The target was the Mor transcription activator domain-containing protein from Tistrella.

Target sequence: MITEPETTQPGAARIAALIGAEATDLLIGSYGGTRRYIPSAGRLTGGHWLSALIGPEAAARFCDAFGPGHLTLPRHPTTRTDRRRLIGIAAGPAHAVAHRFGVTERWVYACRAAVRAARRARA

Starting minibinder sequence: SLDDEIESLAYQLAELSQKKNAKKYEKEYKRLYKRYKKLKKRAKTKRQKRLLKIIKRNLDRFRRKINQ

The predicted pose of the binder on its target:
């Protein structure tokens, strides 16, 4: 049986030890489960999505440890990311989705935007 | 939840930061900054406050790009 080469997927604990729990929460909450290209720290710019998400200092540490190359970010161990995804893909008008999930219409729109962005990142 | 809203704000700022011409997006920046202010008033835990500090620094970084 031929197995695929090992895909790099560091655990949330290793990431948190490197960049701190708060930056890890932002990273996993926004991009968990997606495959992203991680630059070397020397090629990281302040405009890069990683710098803008977790700050340039944490982004540089992350890129130094895990770049350059592609990385699959770990999924959140709770269902929080999954709940956001479920809201964002739910059919129907935003007010009905908001009622169904016990959230605001504004949050429904935010979840939908996050799903669209995640799909583009995978393309 | 408040944590979900904080994460959503961070995500939207990260996506905005990839736009080539920051000046074009001043209205979007102002919208995100207003959301930041509302969330800052609602933050209860040290963790939430630290998350928002990260976001604030990056909002300010984007604003400086607009002003260039």
């Amino acid at each position: 049986m031929i197995t695929e080469p090992e895909t790099t997927q560091p655990g949330a604990a290793r990431i948190a030890a490197l960049i701190g729990a708060e930056a890890t929460d932002l990273l996993i909450g926004s991009y968990g489960g997606t495959r992203r290209y991680i630059p070397s720290a020397g090629r990281l710019t302040g405009g890069h999505w990683l710098s803008a998400l977790i700050g340039p200092e944490a982004a540089a540490r992350f890129c130094d440890a895990f770049g350059p190359g592609h990385l699959t970010l770990p999924r959140h161990p709770t269902t929080r990311t999954d709940r956001r995804r479920l809201i964002g893909i739910a059919a129907g008008p935003a007010h009905a989705v908001a009622h169904r999930f016990g959230v605001t219409e504004r949050w429904v729109y935010a979840c939908r935007a996050a799903v669209r962005a995640a799909r583009r990142a995978r393309a | 939840s408040l944590d979900d809203e904080i994460e959503s704000l961070a995500y939207q700022l990260a996506e905005l930061s990839q736009k080539k011409n920051a000046k074009k997006y001043e209205k979007e920046y102002k919208r995100l900054y207003k959301r930041y202010k509302k969330l800052k008033k609602r933050a209860k835990t040290k963790r939430q406050k630290r998350l928002l500090k990260i976001i604030k620094r990056n909002l300010d970084r984007f604003r400086r790009k607009i002003n260039q």

All structures and outcomes below were computed, and none was confirmed by experiment.

In the first step, the binder carrying Lys65→Arg was predicted to bind far better than its parent, the starting design. Lysine, on the binder's third helix, had grazed target Gly46 and Gly47, and arginine only grazed Gly47. The pose shifted, and binder Ala10 lost its packing against target Leu26. These contacts did not explain so large a gain. The variant became the parent.

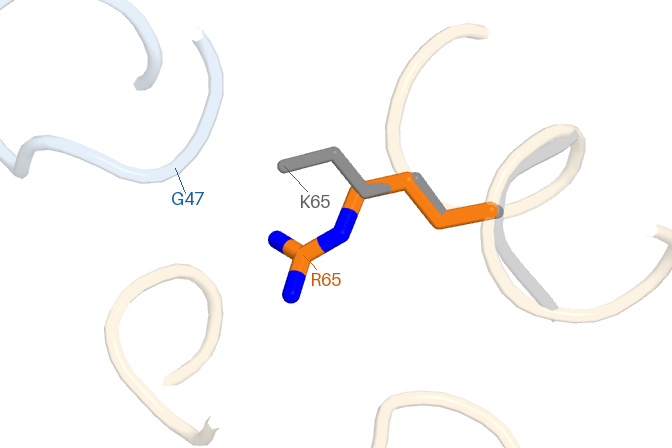
Binder Lys65→Arg beside target Gly47, with the old side chain in gray, the new one in orange and the target in blue. Throughout, dashed lines are the polar contacts of just the one model drawn; some don't hold up in repeat predictions, and the text doesn't count them.

Relative to that parent, Tyr11→Leu made for a much poorer predicted binder. The tyrosine, on the first helix, had rested against target Ser30 and Tyr31, whereas the leucine variant could not be placed reliably. A smaller aliphatic side chain probably could not replace the ring's broad contact with this target helix. Tyr11 stayed.

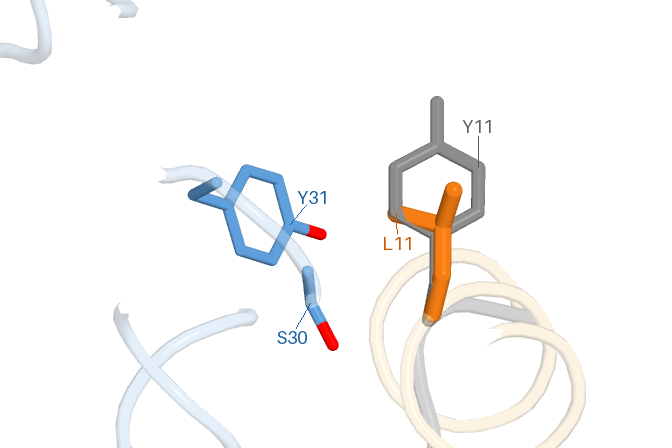
Binder Tyr11→Leu, overlaid on the parent's pose, with target Ser30 and Tyr31.

The Leu13→Val variant was dropped, with far worse modelled binding. Leu13, on the binder's first helix, had only brushed target Ala52, yet valine left no dependable pose. Valine's branched β-carbon suits helices poorly, so the cost may have lain in the binder's own structure.

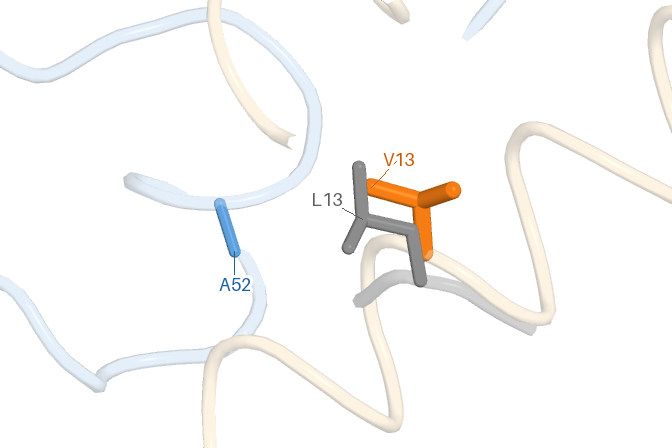
Binder Leu13→Val, overlaid on the parent's pose, near target Ala52.

Leu13→Phe, placed in the same parent, shifted predicted binding sharply for the worse, even though the ring packed against target Ala52 where leucine had hardly reached it. With both a smaller and a larger replacement disfavored, leucine's particular shape may have mattered for seating the first helix.

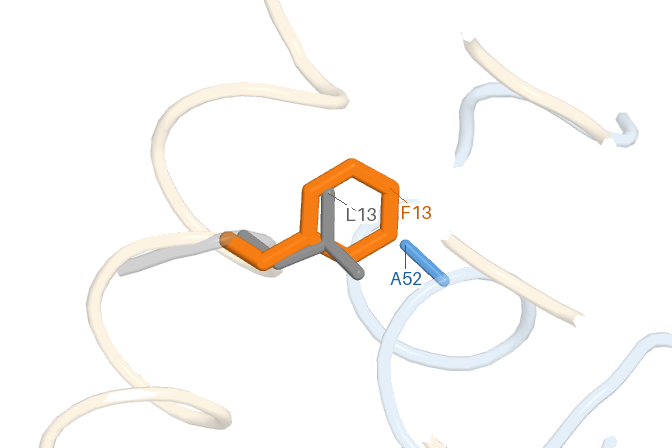
Binder Leu13→Phe near target Ala52, with the parent overlaid on the new pose.

Together, Ala10→Val, Tyr11→Ser and Ser17→Met left the binder much weaker in prediction. In the parent, Ala10 had lightly touched target Leu26, Ser30 and Leu53, Tyr11 had covered target Ser30 and Tyr31, and Ser17 had skimmed target Gly47 and Ala52. No trustworthy pose remained. Losing the tyrosine was a plausible cause, given the leucine result there, but the effects could not be separated.

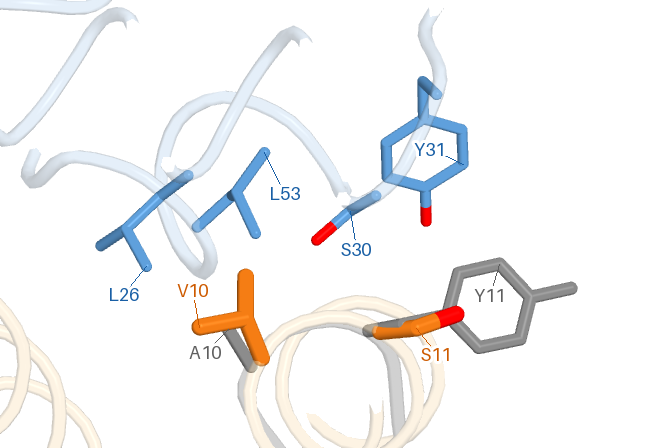
Binder Tyr11→Ser and Ala10→Val on the parent's pose, with target Leu26, Ser30, Tyr31 and Leu53.

With Ala10→Met, Leu13→Trp and Ser17→His, computed affinity fell far below the parent's. Each change enlarged a first-helix residue that had been in glancing contact with the target, position 10 near its Leu26 and positions 13 and 17 near its Ala52. Crowding was one possible reading, though the resulting pose was too uncertain to show it.

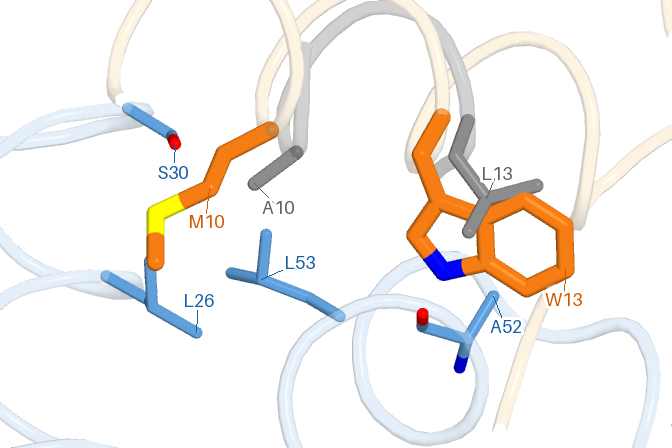
Binder Ala10→Met and Leu13→Trp on the parent's pose, with target Leu26, Ser30, Ala52 and Leu53.

The binder carrying Leu13→Phe, Leu51→Met and Asn58→Met was predicted to underperform the parent by a wide margin, and had no reliable placement. On the third helix, Leu51 had packed against target Glu22 and Leu26, while Asn58 had hydrogen-bonded to the backbone of target Ala52 and Leu53. Methionine cannot reproduce that amide bonding, but Phe13 had already been costly alone, so the methionines' share was unknown.

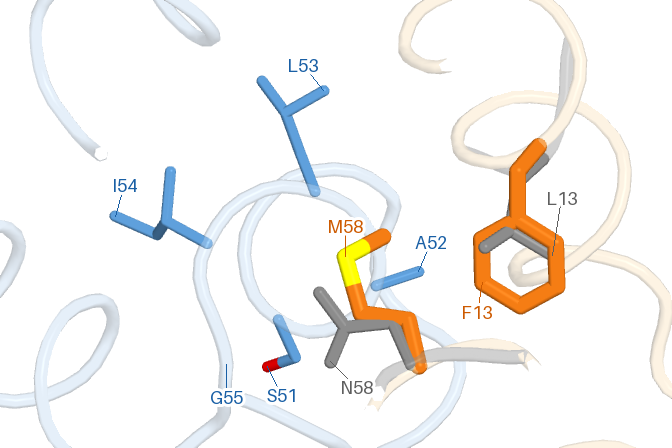
Binder Asn58→Met and Leu13→Phe on the parent's pose, with target Ser51 through Gly55.

Compared with the parent, Ser17→Phe, Leu51→Met and Asn58→Met gave a far poorer modelled binder, again without a settled pose. This step kept Leu13, but it removed the Asn58 amide, altered the side chain facing target Glu22 and Leu26, and put a bulky ring near target Gly47 and Ala52. Any of these could have contributed.

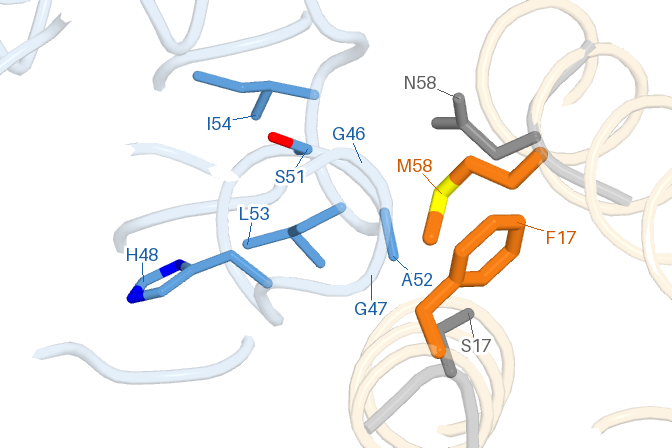
Binder Asn58→Met and Ser17→Phe on the parent's pose, with target residues including Gly47, Ala52 and Leu53.

The Ile54→Leu variant was set aside, as it was expected to bind much worse. The binder's isoleucine had packed against target Glu22, Leu26 and Ile54, and leucine kept only the last of these. Binder Ala10 regained its packing with target Leu26, but binder Asn58 lost its hydrogen bond to the backbone of target Leu53. Since the two side chains are equal in size, the fit apparently depended on where they branch.

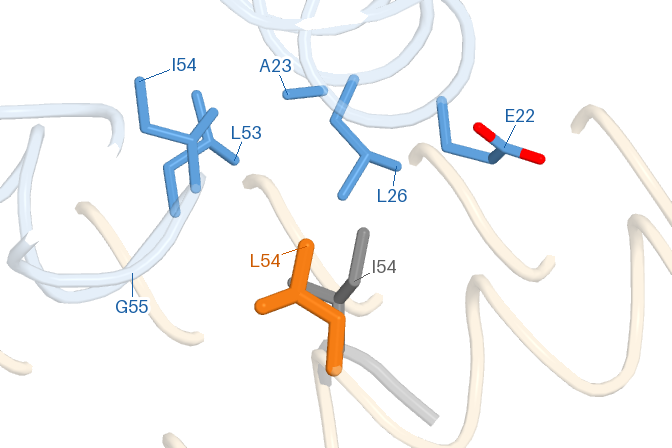
Binder Ile54→Leu among target residues including Glu22, Leu26, Leu53 and Ile54.

Introducing Ile55→Tyr moved predicted binding steeply downward. The isoleucine, on the binder's third helix, had just reached target Leu26, and the tyrosine variant had no credible pose. That light contact explained little, although a large ring with a polar tip may not have fitted there.

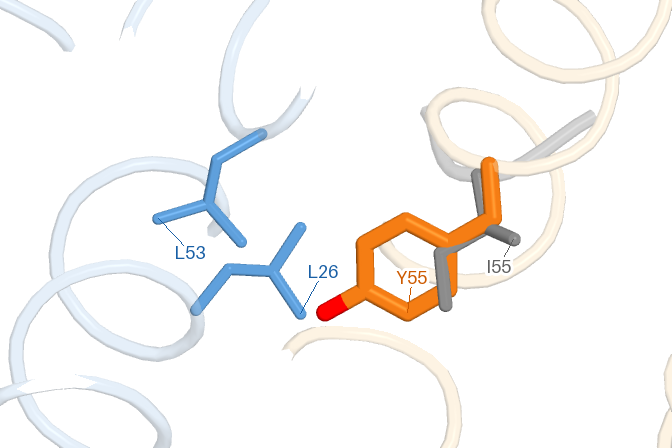
Binder Ile55→Tyr, overlaid on the parent's pose, with target Leu26 and Leu53.

Glu7→Thr, Gln18→Trp and Arg50→Ser together produced a stronger predicted binder, which became the parent. Thr7 kept the packing against target Gly29 and traded a backbone hydrogen bond to target Ser30 for packing there. Where Gln18 had leaned on target Trp49, tryptophan also covered target His48, and its backbone bonded to that of target Gly47. Ser50 still touched target Glu22 but gave up the salt bridge, while binder Glu15 gained one with target Arg36. This step alone could not apportion the credit.

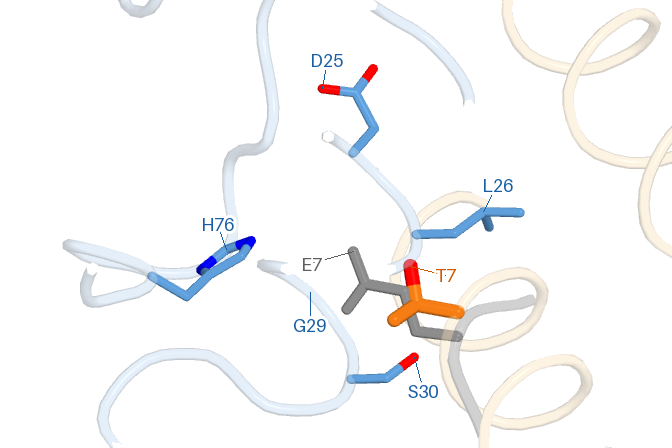
Binder Glu7→Thr with target Asp25, Leu26, Gly29, Ser30 and His76.

With Tyr11→Val, Leu51→Phe and Arg61→Glu, modelled affinity decreased greatly against the new parent, and the pose became uncertain. The changes removed the ring facing target Ser30 and Tyr31, added bulk by target Glu22 and Leu26, and reversed the charge of a residue resting on target Pro56. The result agreed with the other Tyr11 replacements without isolating that position.

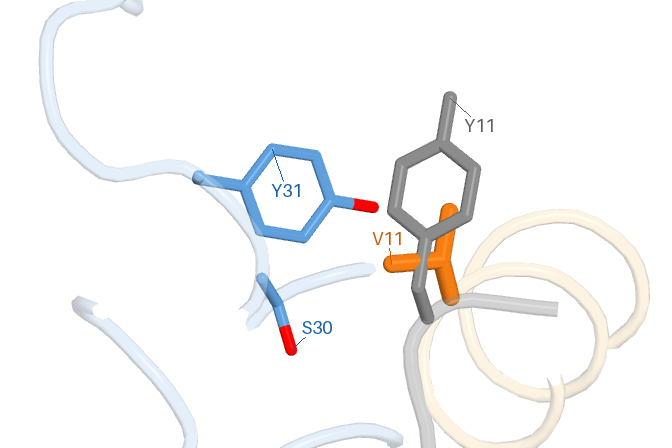
Binder Tyr11→Val with target Ser30 and Tyr31.

The binder carrying the reversion Trp18→Gln roughly matched the parent in predicted binding. Glutamine kept the packing against target Trp49 but lost the contacts with target Gly47 and His48. Also lost were the binder's Glu15 salt bridge, its Ser17 hydrogen bond and its Thr7 packing with target Ser30, while binder Ala10 settled against target Leu26. Tryptophan's extra contacts therefore seemed to add little overall. The parent, with Trp18, was retained.

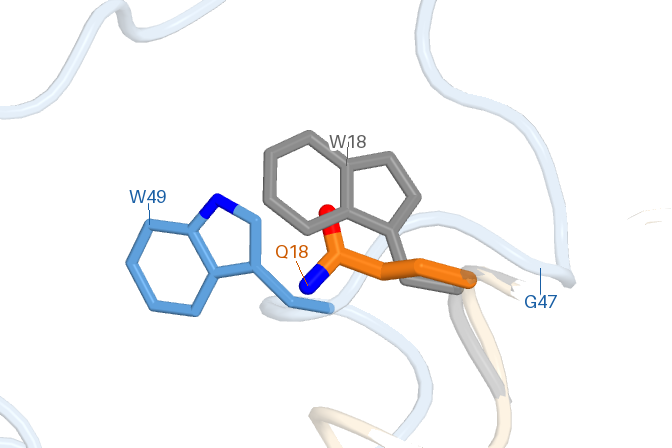
Binder Trp18→Gln with target Gly47 and Trp49, the parent overlaid on the new pose.

Relative to the parent, Arg47→Pro yielded a far poorer computed binder that could not be positioned with confidence. Arg47, on the third helix, had formed a salt bridge with target Asp25. Proline removes the charge and also constrains the backbone, so either effect might have been responsible.

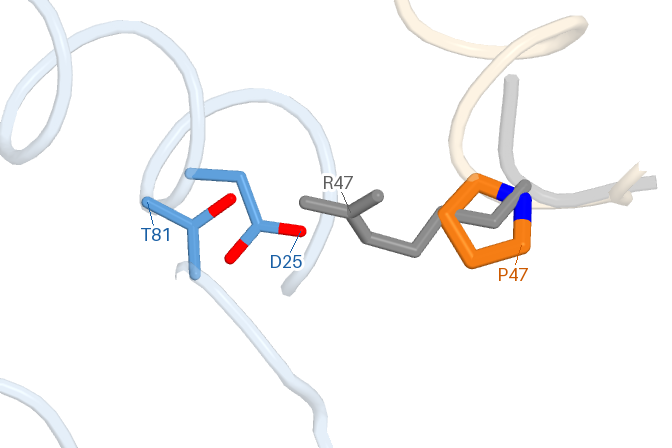
Binder Arg47→Pro, overlaid on the parent's pose, with target Asp25 and Thr81.

The Thr7→Phe variant was predicted to bind better and was kept as the parent. Threonine had packed against target Gly29 and Ser30. Phenylalanine lay against target Leu26 and Gly29, with a backbone hydrogen bond to Ser30. Glycine leaves an open patch on a helix, and the flat ring probably covered it while reaching the hydrophobic leucine nearby.

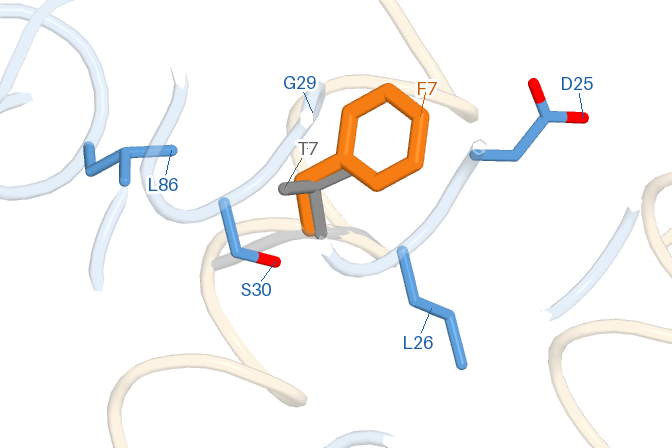
Binder Thr7→Phe with target Asp25, Leu26, Gly29, Ser30 and Leu86, the parent overlaid on the new pose.

Glu5→Leu, Arg47→Glu and Leu51→Phe, placed in this parent, shifted modelled binding very unfavorably and left no dependable pose. Glu5 had only grazed target Ile89. Glu47 put a negative charge where arginine had paired with target Asp25, and Phe51 enlarged the side chain against target Glu22 and Leu26. Repulsion and crowding were both plausible, but neither was tested alone.

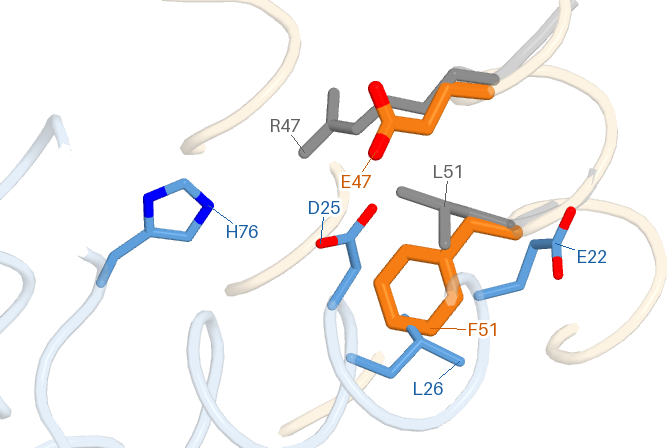
Binder Leu51→Phe and Arg47→Glu on the parent's pose, with target Glu22, Asp25, Leu26 and His76.

Asn58→Arg left a much weaker predicted binder, with no reliable placement. Asparagine had packed against target Ala52 and hydrogen-bonded to its backbone. Arginine can also donate hydrogen bonds, but it was probably too long for so close an approach, a reading consistent with the steps that included Met58.

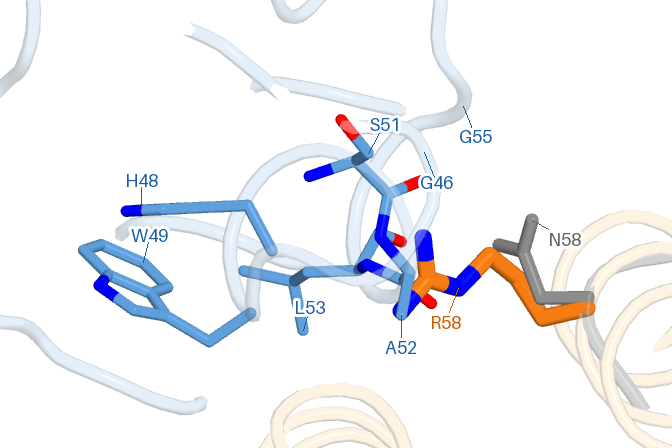
Binder Asn58→Arg on the parent's pose, with target residues including Trp49, Ser51, Ala52 and Leu53.

With the reversion Ser50→Arg, computed affinity stayed about level with the parent's. Both side chains packed against target Glu22, and arginine restored the salt bridge. The pairing may have repaid little more than the cost of taking the charges out of water. Ser50 stayed.

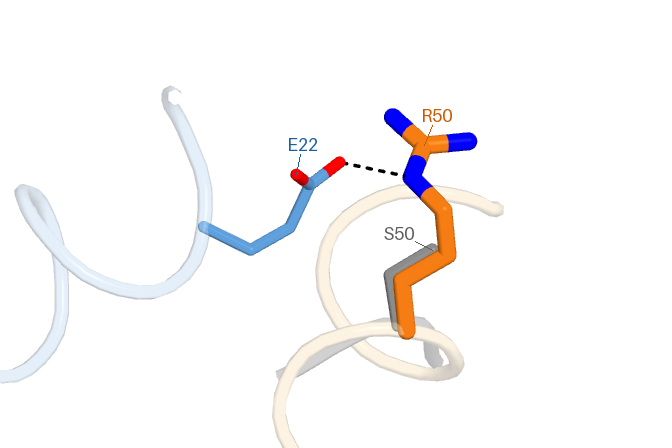
Binder Ser50→Arg with target Glu22.

The best design overall carried Glu7→Phe, Gln18→Trp, Arg50→Ser and Lys65→Arg. It had a confidently modelled interface and was predicted to bind far better than the start.

Its sequence: SLDDEIFSLAYQLAELSWKKNAKKYEKEYKRLYKRYKKLKKRAKTKRQKSLLKIIKRNLDRFRRRINQ

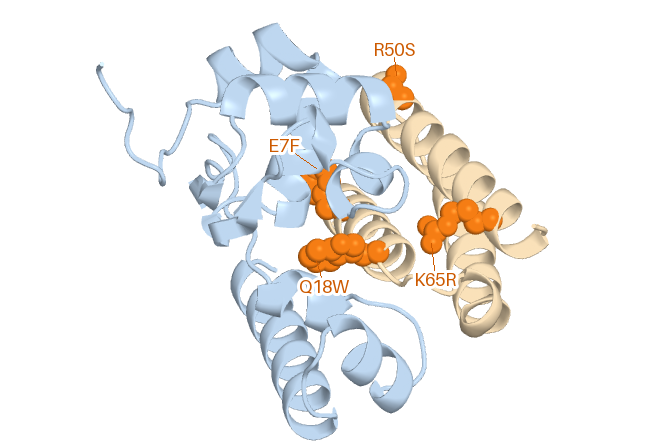
The whole final complex, with the target in pale blue, the binder in pale orange and the side chains that differ from the start as orange spheres.

For this target, the predictions favored a binder with aromatic rings on its first helix: Phe7 over target Leu26 and Gly29, and Tyr11 against target Ser30 and Tyr31. In the final model, Tyr11 also packed against target Leu86 and Phe101 and hydrogen-bonded to target Arg83. The binder's small Ala14 sat among target Tyr31, Trp49, Ala52 and Leu53, while its Asp4, Ser8, Gln12 and Glu15 made polar contacts with target Arg85, the Leu86 backbone, Arg100 and Arg36, respectively. Ala14 and these polar positions were never varied, so their importance rested on the structure alone.

On the third helix, the predictions favored branched hydrophobic Ile54 and Ile55 around target Leu26, a short amide at position 58 against the backbone of target Ala52, and arginine over lysine at 65, for reasons the contacts left unclear. Binder Arg47 opposite target Asp25 also appeared worth keeping, as did binder Leu51 and Arg61, though those two were changed only in combinations. Binder position 18 accepted glutamine or tryptophan, and position 50 serine or arginine. The predictions argued against removing the binder's Tyr11 ring, reshaping its Leu13 or Ile54, adding bulk at 55 or 58, and placing proline at 47.